The target is the PTS fructose transporter subunit IIA from Enterobacteriaceae.

Target sequence: MAALTASCIDLNIQGNGAYSVLKQLATMALQNGFITDSHQFLQTLLLREKMHSTGFGSGVAVPHGKSACVKQPFVLFARKAQAIDWKASDGEDVNCWICLGVPQSGEEDQVKIIGTLCRKIIHQDFIHQLQQGDADQVLALLNQTLSS

Starting minibinder sequence: MRRRRERMYREFLNYFVESIADLMEENGGKVNKKELRRALKIFEVFFALITSSEDGELARRMSREMREIVKEVLA

Backbone model:
Amino acid sequence: MAALTASCIDLNIQGNGAYSVLKQLATMALQNGFITDSHQFLQTLLLREKMHSTGFGSGVAVPHGKSACVKQPFVLFARKAQAIDWKASDGEDVNCWICLGVPQSGEEDQVKIIGTLCRKIIHQDFIHQLQQGDADQVLALLNQTLSS
Amino acid sequence: MRRRRERMYREFLNYFVESIADLMEENGGKVNKKELRRALKIFEVFFALITSSEDGELARRMSREMREIVKEVLA
């Protein structure tokens, strides 16, 4: 997986609902060249949220999708000043999104990236750094996590 | 292909086991139930992502095994 750049981070996204946030994430993925079809990826994200909310707690959600339109595994990060309802498991509103996209194939290469991310996401101090950091701090944290 | 899938399965499960060890080390050798259940949910979600909907049985197997580990840790 290539290193994240500043364009993978947006600390001031807008919108008042899941569709708006997920659409912005799909647009970010397209603009970074990670996907070939933003509408297809948006639908993948929406369908996944419908199955079970990806809001795992502490104000954070992990929208994710596996799709043929994904060219390579990628991570995006978005933050919003005002939290919104994401039906999170702890009942808290969400203001941070770690968006993950994976290709339809290549599962073995994906395990290292996703497993490494999971080991960090479970820690509250990691989440707090994502919630409080500026763009350079967030970018460095994610790249340090994913460059192993 | 089945050998690669089994290696992927074991590697991901190892990340989960290592995460439990990290949580215990941070808490002086003890485990916090809330933290452990959050870790379980996170790992279940991400494993389902990488196995696709075509392999739901593998995802259910992983979930069962991780839940058994959690039960043993909490016993």

Each effect described here is judged from a predicted model of the complex, so structures and outcomes alike are computed rather than measured.

What does F46L do in the binder's second helix? Predicted affinity rises, and this candidate becomes the baseline. Phe46 lies against the target's Val62, Leu100, Ile114, Cys118 and Ile121. Leu46 gives up Ile121, keeps the others and adds His64. The smaller, branched side chain may fit this mostly nonpolar pocket more comfortably than a rigid ring.

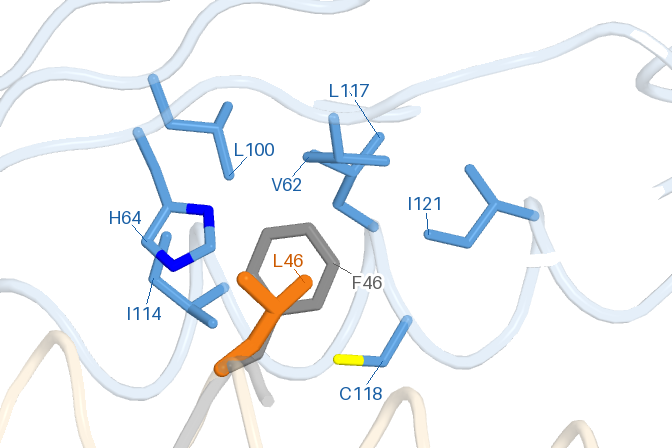
F46L, with the old side chain in gray, the new one in orange and target residues in blue, including Val62, His64, Leu100, Ile114 and Cys118. These views use one predicted model apiece and draw its polar contacts as dashes; some don't hold up in repeat predictions, and the text doesn't count them.

What about Y15S, in the first helix? The predicted effect is strongly negative. Tyr15 covers the target's Lys112, Gly115 and Thr116, whereas serine only grazes Gly115 and Arg119. Glycine leaves a flat patch on a helix that a ring can rest on, and serine is probably too short to cover it.

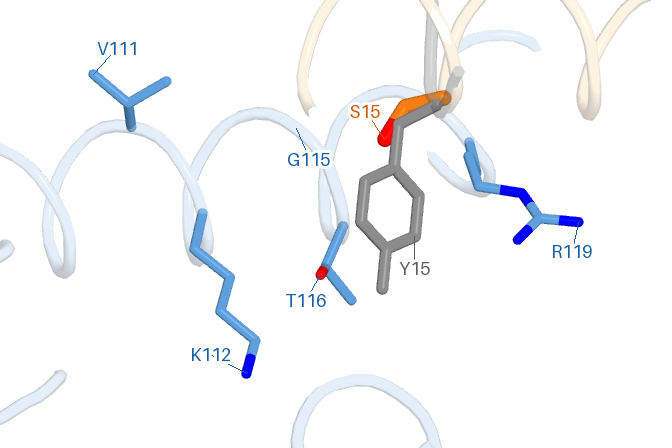
Y15S beside the target's Lys112, Gly115, Thr116 and Arg119.

How does R38N/F43I fare? Predicted affinity falls sharply. In the baseline, the binder's Arg38 hydrogen-bonds to the backbone of the target's Phe56, Ile121 and Ile122, and its Phe43 touches the target's Cys118. The candidate cannot be placed reliably, so its contacts are unknown. Asparagine lacks arginine's reach and isoleucine lacks the ring, but either edit, or both, could be responsible.

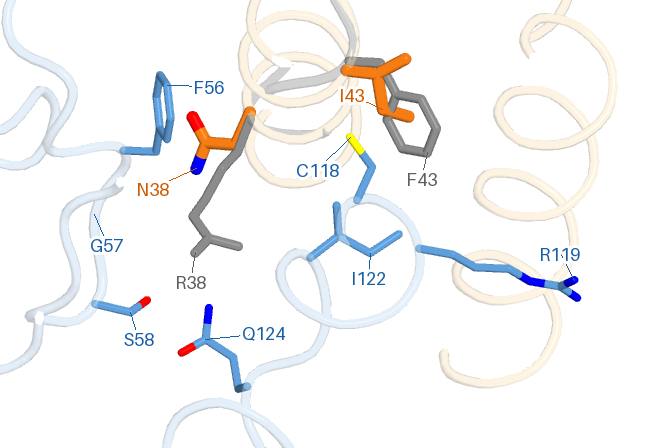
R38N/F43I laid onto the baseline's pose, near the target's Phe56, Cys118 and Ile122.

What happens with E11R/E18P/R38K/F43I? The result is a large fall in predicted affinity, again without a dependable pose. The binder's Glu11 had touched the target's Val111, and its Glu18 had formed a salt bridge with the target's Arg119. Proline removes that charge and tends to disrupt a helix, while lysine offers fewer hydrogen-bond donors than Arg38. F43I is shared with the previous candidate, but so is the loss of Arg38, leaving the cause open.

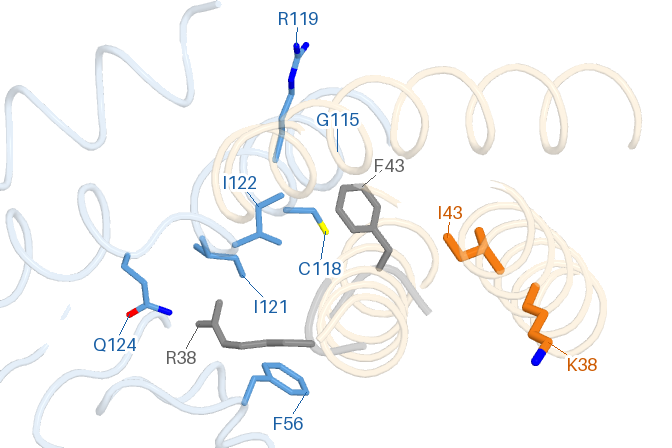
The R38K/F43I edits laid onto the baseline's pose, near the target's Phe56, Cys118, Ile121 and Ile122.

What does I50E do at the far end of the second helix? Predicted affinity falls steeply. Ile50 nestles against the target's Gln110, Val111 and Ile114, with its backbone hydrogen-bonded to Lys66. Glu50 forms a salt bridge to Lys66, but leaves that patch and sits by the target's like-charged Glu107. The new bridge apparently cannot repay the lost packing and the possible repulsion.

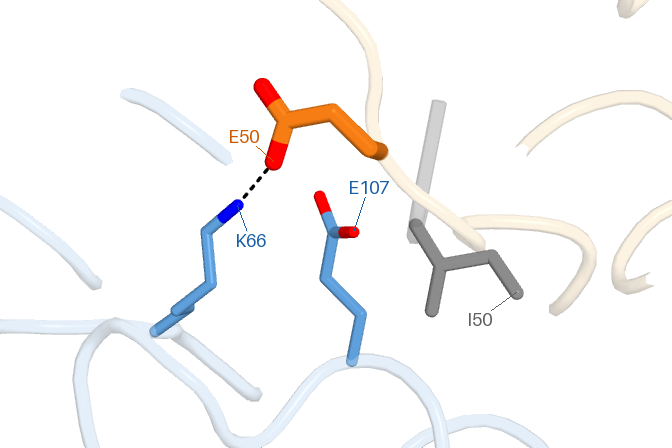
I50E beside the target's Lys66 and Glu107, with the old binder laid onto the new pose.

And what of I50N, an uncharged residue in the same place? Its predicted effect is also strongly negative. Asn50 makes no lasting contact with the target. Since both polar replacements give up Val111 and Ile114, lost hydrophobic packing is a likelier common explanation than charge.

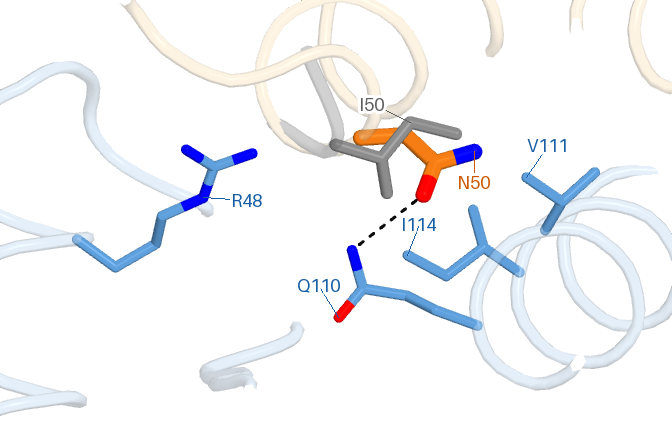
I50N near the target's Gln110, Val111 and Ile114, with the old binder laid onto the new pose.

Where does F43L/T51E lead? It brings a large fall in predicted affinity. Leu43 loses the contact Phe43 made with the target's Cys118, and Glu51 merely brushes the target's Lys66, to which the backbone of Thr51 was hydrogen-bonded. The binder shifts, and its Phe12 comes away from the target's Ile114 and Gly115. This candidate alone cannot separate the two edits.

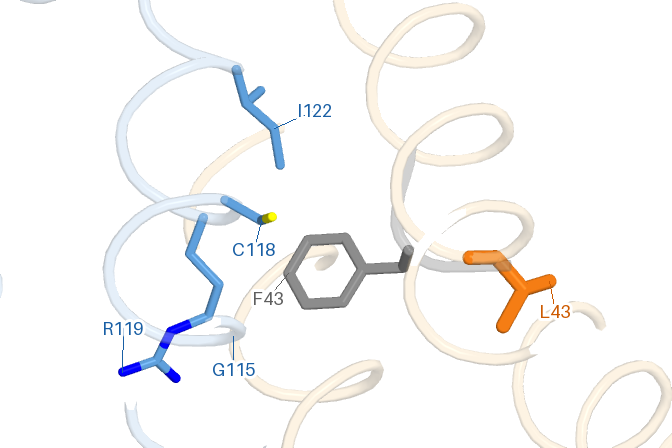
The F43L edit near the target's Gly115, Cys118, Arg119 and Ile122.

How does K41R/V45S compare? Predicted affinity rises, and both edits enter the baseline. The binder's Lys41 and Val45 both rested on the target's Phe56. Arg41 now hydrogen-bonds to the target's Ser89, while Ser45 stays against Phe56 and adds a hydrogen bond to the target's Arg48. This edge of the site mixes an aromatic ring with polar groups, so it plausibly rewards hydrogen bonding, though neither edit is tested alone.

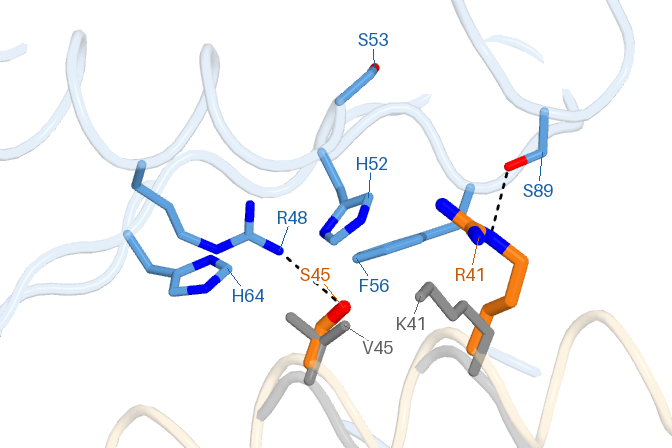
K41R/V45S with the target's Arg48, Phe56 and Ser89.

What comes of E11S/S19G/D22E/S53G? The predicted effect is positive, and all four edits are carried forward. Glu22 keeps the salt bridge that Asp22 made with the target's Arg119 and, being longer, also hydrogen-bonds to the target's His123. Ser11 has less contact with the target's Val111 than Glu11 did. Gly19, like the serine before it, only skims the target's Arg119 and Ile122, and the binder's Gly53 loses a faint contact with the target's Lys66. The added hydrogen bond is a tempting explanation, but the gain belongs to the group.

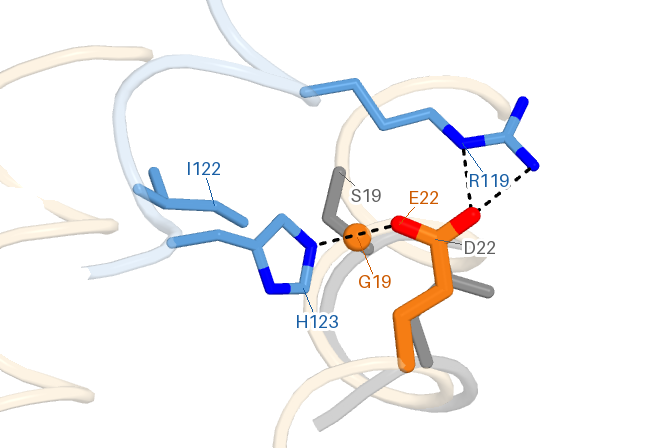
The S19G/D22E edits beside the target's Arg119, Ile122 and His123.

What is the effect of S11D/A39L/S45K/L46V? Predicted affinity falls a long way. Asp11 drifts out of contact, and Leu39 touches the target's Ile122 as alanine did. Lys45 trades the hydrogen bond to the target's Arg48 for bonds to its Ser89 and the backbone of its Ser53 and Gly55. Val46 keeps the target's Ile114 and Cys118 and picks up Phe56, but no longer reaches Val62, His64 or Leu100. An underfilled pocket may contribute, although no edit is isolated.

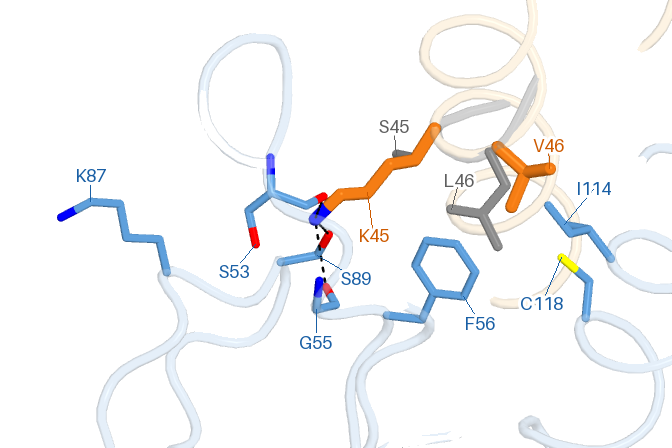
The S45K/L46V edits with the target's Ser53, Gly55, Phe56, Ser89, Ile114 and Cys118, the old binder laid onto the new pose.

How does the binder respond to R5F/E26Q/K34R/S45P? The predicted effect is strongly negative, and no trustworthy pose emerges. In the baseline, Arg5 and Lys34 only brush the target, Glu26 hydrogen-bonds to the target's His123, and Ser45 bonds to the target's Arg48. Proline cannot make that bond and may kink the second helix right beside Leu46. That makes S45P a reasonable suspect, though an unproven one.

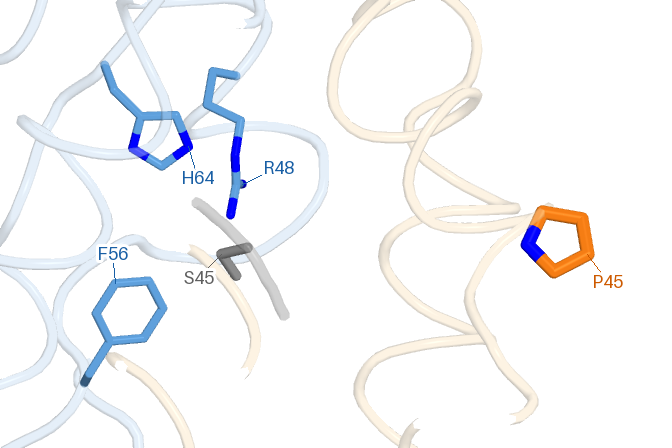
The S45P edit laid onto the baseline's pose, near the target's Arg48, Phe56 and His64.

What does T51E do by itself? Predicted affinity falls sharply. Thr51 now has just a glancing contact with the target's Lys66, and Glu51 has no consistent partner. Elsewhere, the binder's Tyr15 loses the target's Thr116, and its Glu22 loses the bond to the target's His123. The local contacts do little to explain so large a change. The result does suggest that the earlier fall with F43L/T51E need not have come from F43L.

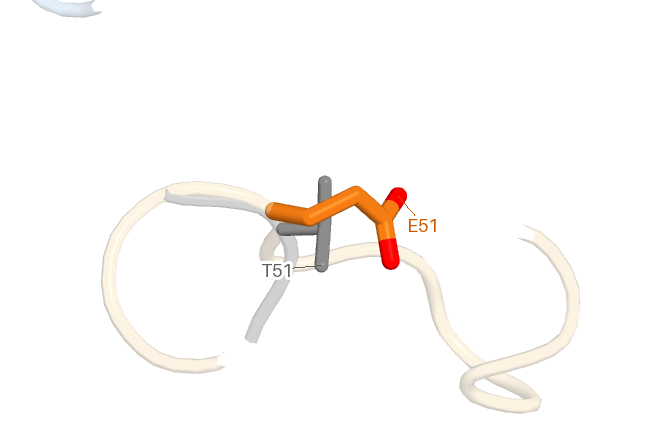
T51E, with the old binder laid onto the new pose and no target residue close enough to draw.

How about G19W/F43M/L49Y/I50S? The outcome is a steep fall in predicted affinity. Trp19 settles on the target's Cys118 and Arg119, while Met43 loses the hold Phe43 had on those residues and Ile122. Tyr49 keeps the target's His64 and finds new partners, including Arg48 and Met51, but leaves Leu100 and Val102, which Leu49 covered. Ser50 scarcely reaches the target's Glu107 and Val111, and the whole binder shifts. The result fits the other polar replacements of Ile50, but any of these edits could contribute.

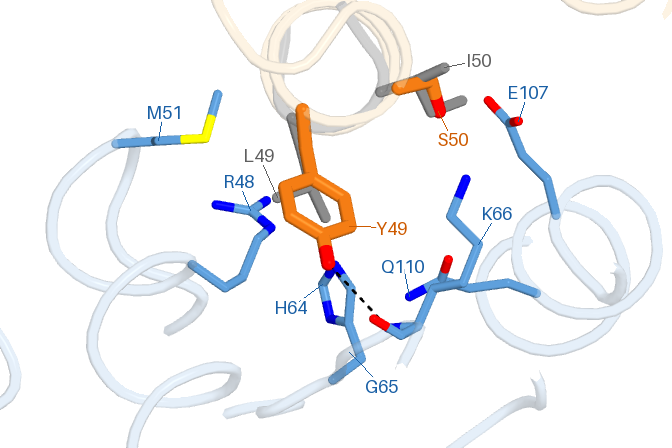
The L49Y/I50S edits with the target's Arg48, Met51, His64, Lys66 and Glu107, the old binder laid onto the new pose.

What follows from D55G/R61L, in the binder's loop and third helix? Predicted affinity is essentially unchanged, and the baseline stays. Neither position holds a steady contact with the target before or after, which probably explains why removing these charges matters so little.

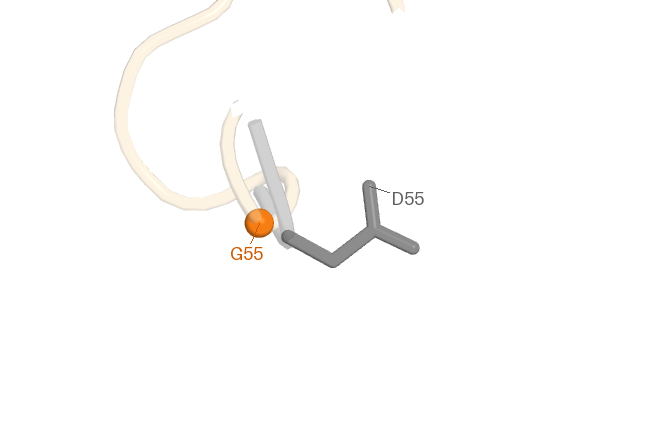
The D55G edit, with no target residue close enough to draw.

What does Y9F do in the first helix? The predicted effect is neutral, and the edit is not kept. Neither tyrosine nor phenylalanine engages the target here. The ring remains and only a hydroxyl goes, apparently one the interface does not need.

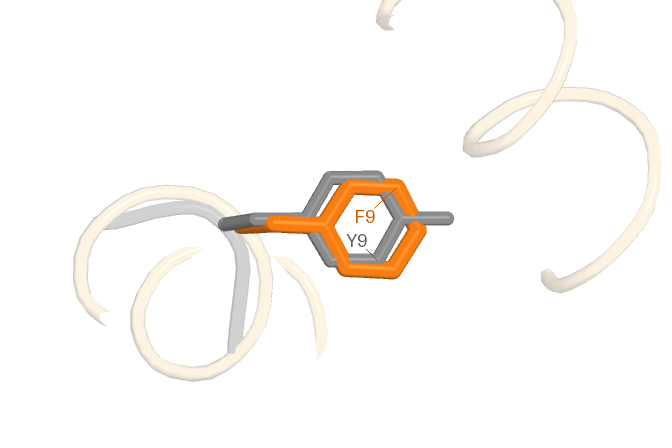
Y9F, with no target residue close enough to draw.

And what happens with S63Y, in the third helix? Predicted affinity falls substantially. Neither Ser63 nor Tyr63 has a steady target contact, so direct interactions do not explain it. Elsewhere, the binder's Glu22 loses its bond to the target's His123, and its Arg38 lets go of the target's Phe56 and Gly57. The bulky ring might disturb how the binder's helices pack together, but that is conjecture.

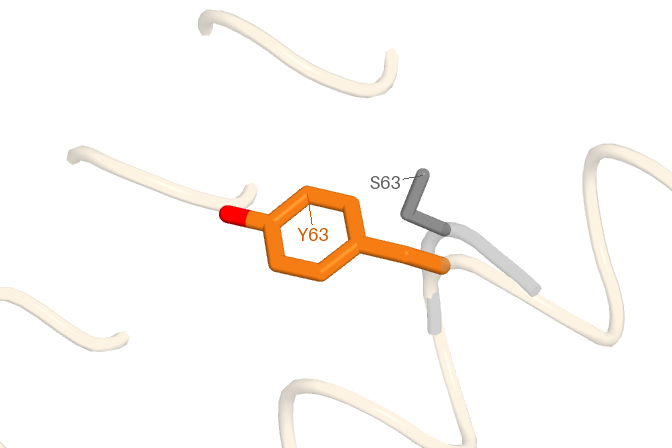
S63Y, with the old binder laid onto the new pose and no target residue close enough to draw.

The best design overall carries E11S/S19G/D22E/K41R/V45S/L46 in place of Phe46, along with S53G. Its interface is modelled with confidence, and its predicted affinity is far above that of the start.

Final sequence: MRRRRERMYRSFLNYFVEGIAELMEENGGKVNKKELRRALRIFESLFALITSGEDGELARRMSREMREIVKEVLA

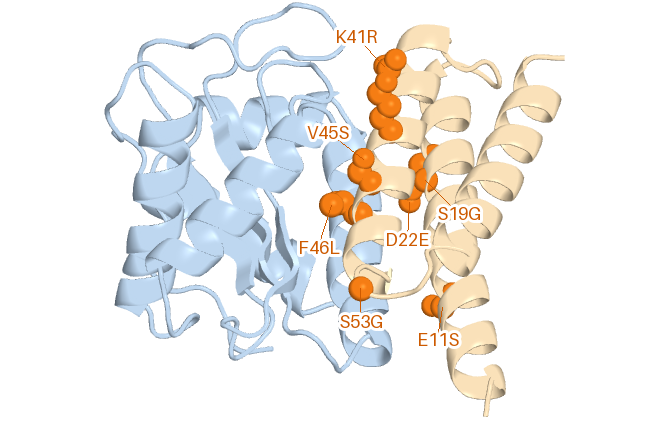
The final complex, with the target in pale blue, the binder in pale orange and side chains that differ from the start as orange spheres.

So what does this target want from a binder? The predictions favor hydrophobic side chains along the target's helix from Val111 to Ile122 and on the neighboring strands. The clearest evidence, from single edits, supports leucine over phenylalanine at binder position 46, isoleucine over polar residues at 50, and a large residue such as tyrosine at 15. The binder's Met8, Phe12, Ile42, Phe43 and Leu49 complete this surface in the model, though none is tested alone.

Around that core, the predictions favor polar side chains that reach a partner: Glu22 for the target's Arg119 and His123, Arg38 for the backbone of its Gly57, Ile121 and Ile122, and Ser45 for its Arg48. The binder's Arg41 lies against the target's Phe56 and Ser89 in the final model. These preferences are less certain, because they come from grouped edits.

The predictions argue against trading core packing for a salt bridge, shrinking Tyr15 to serine, or placing glutamate at binder position 51 or tyrosine at 63. Proline within the contacting helices also looks risky, although it appears only alongside other edits. Binder positions 9, 55 and 61 tolerate the edits tried, but lying outside the interface does not guarantee that a position is free to change.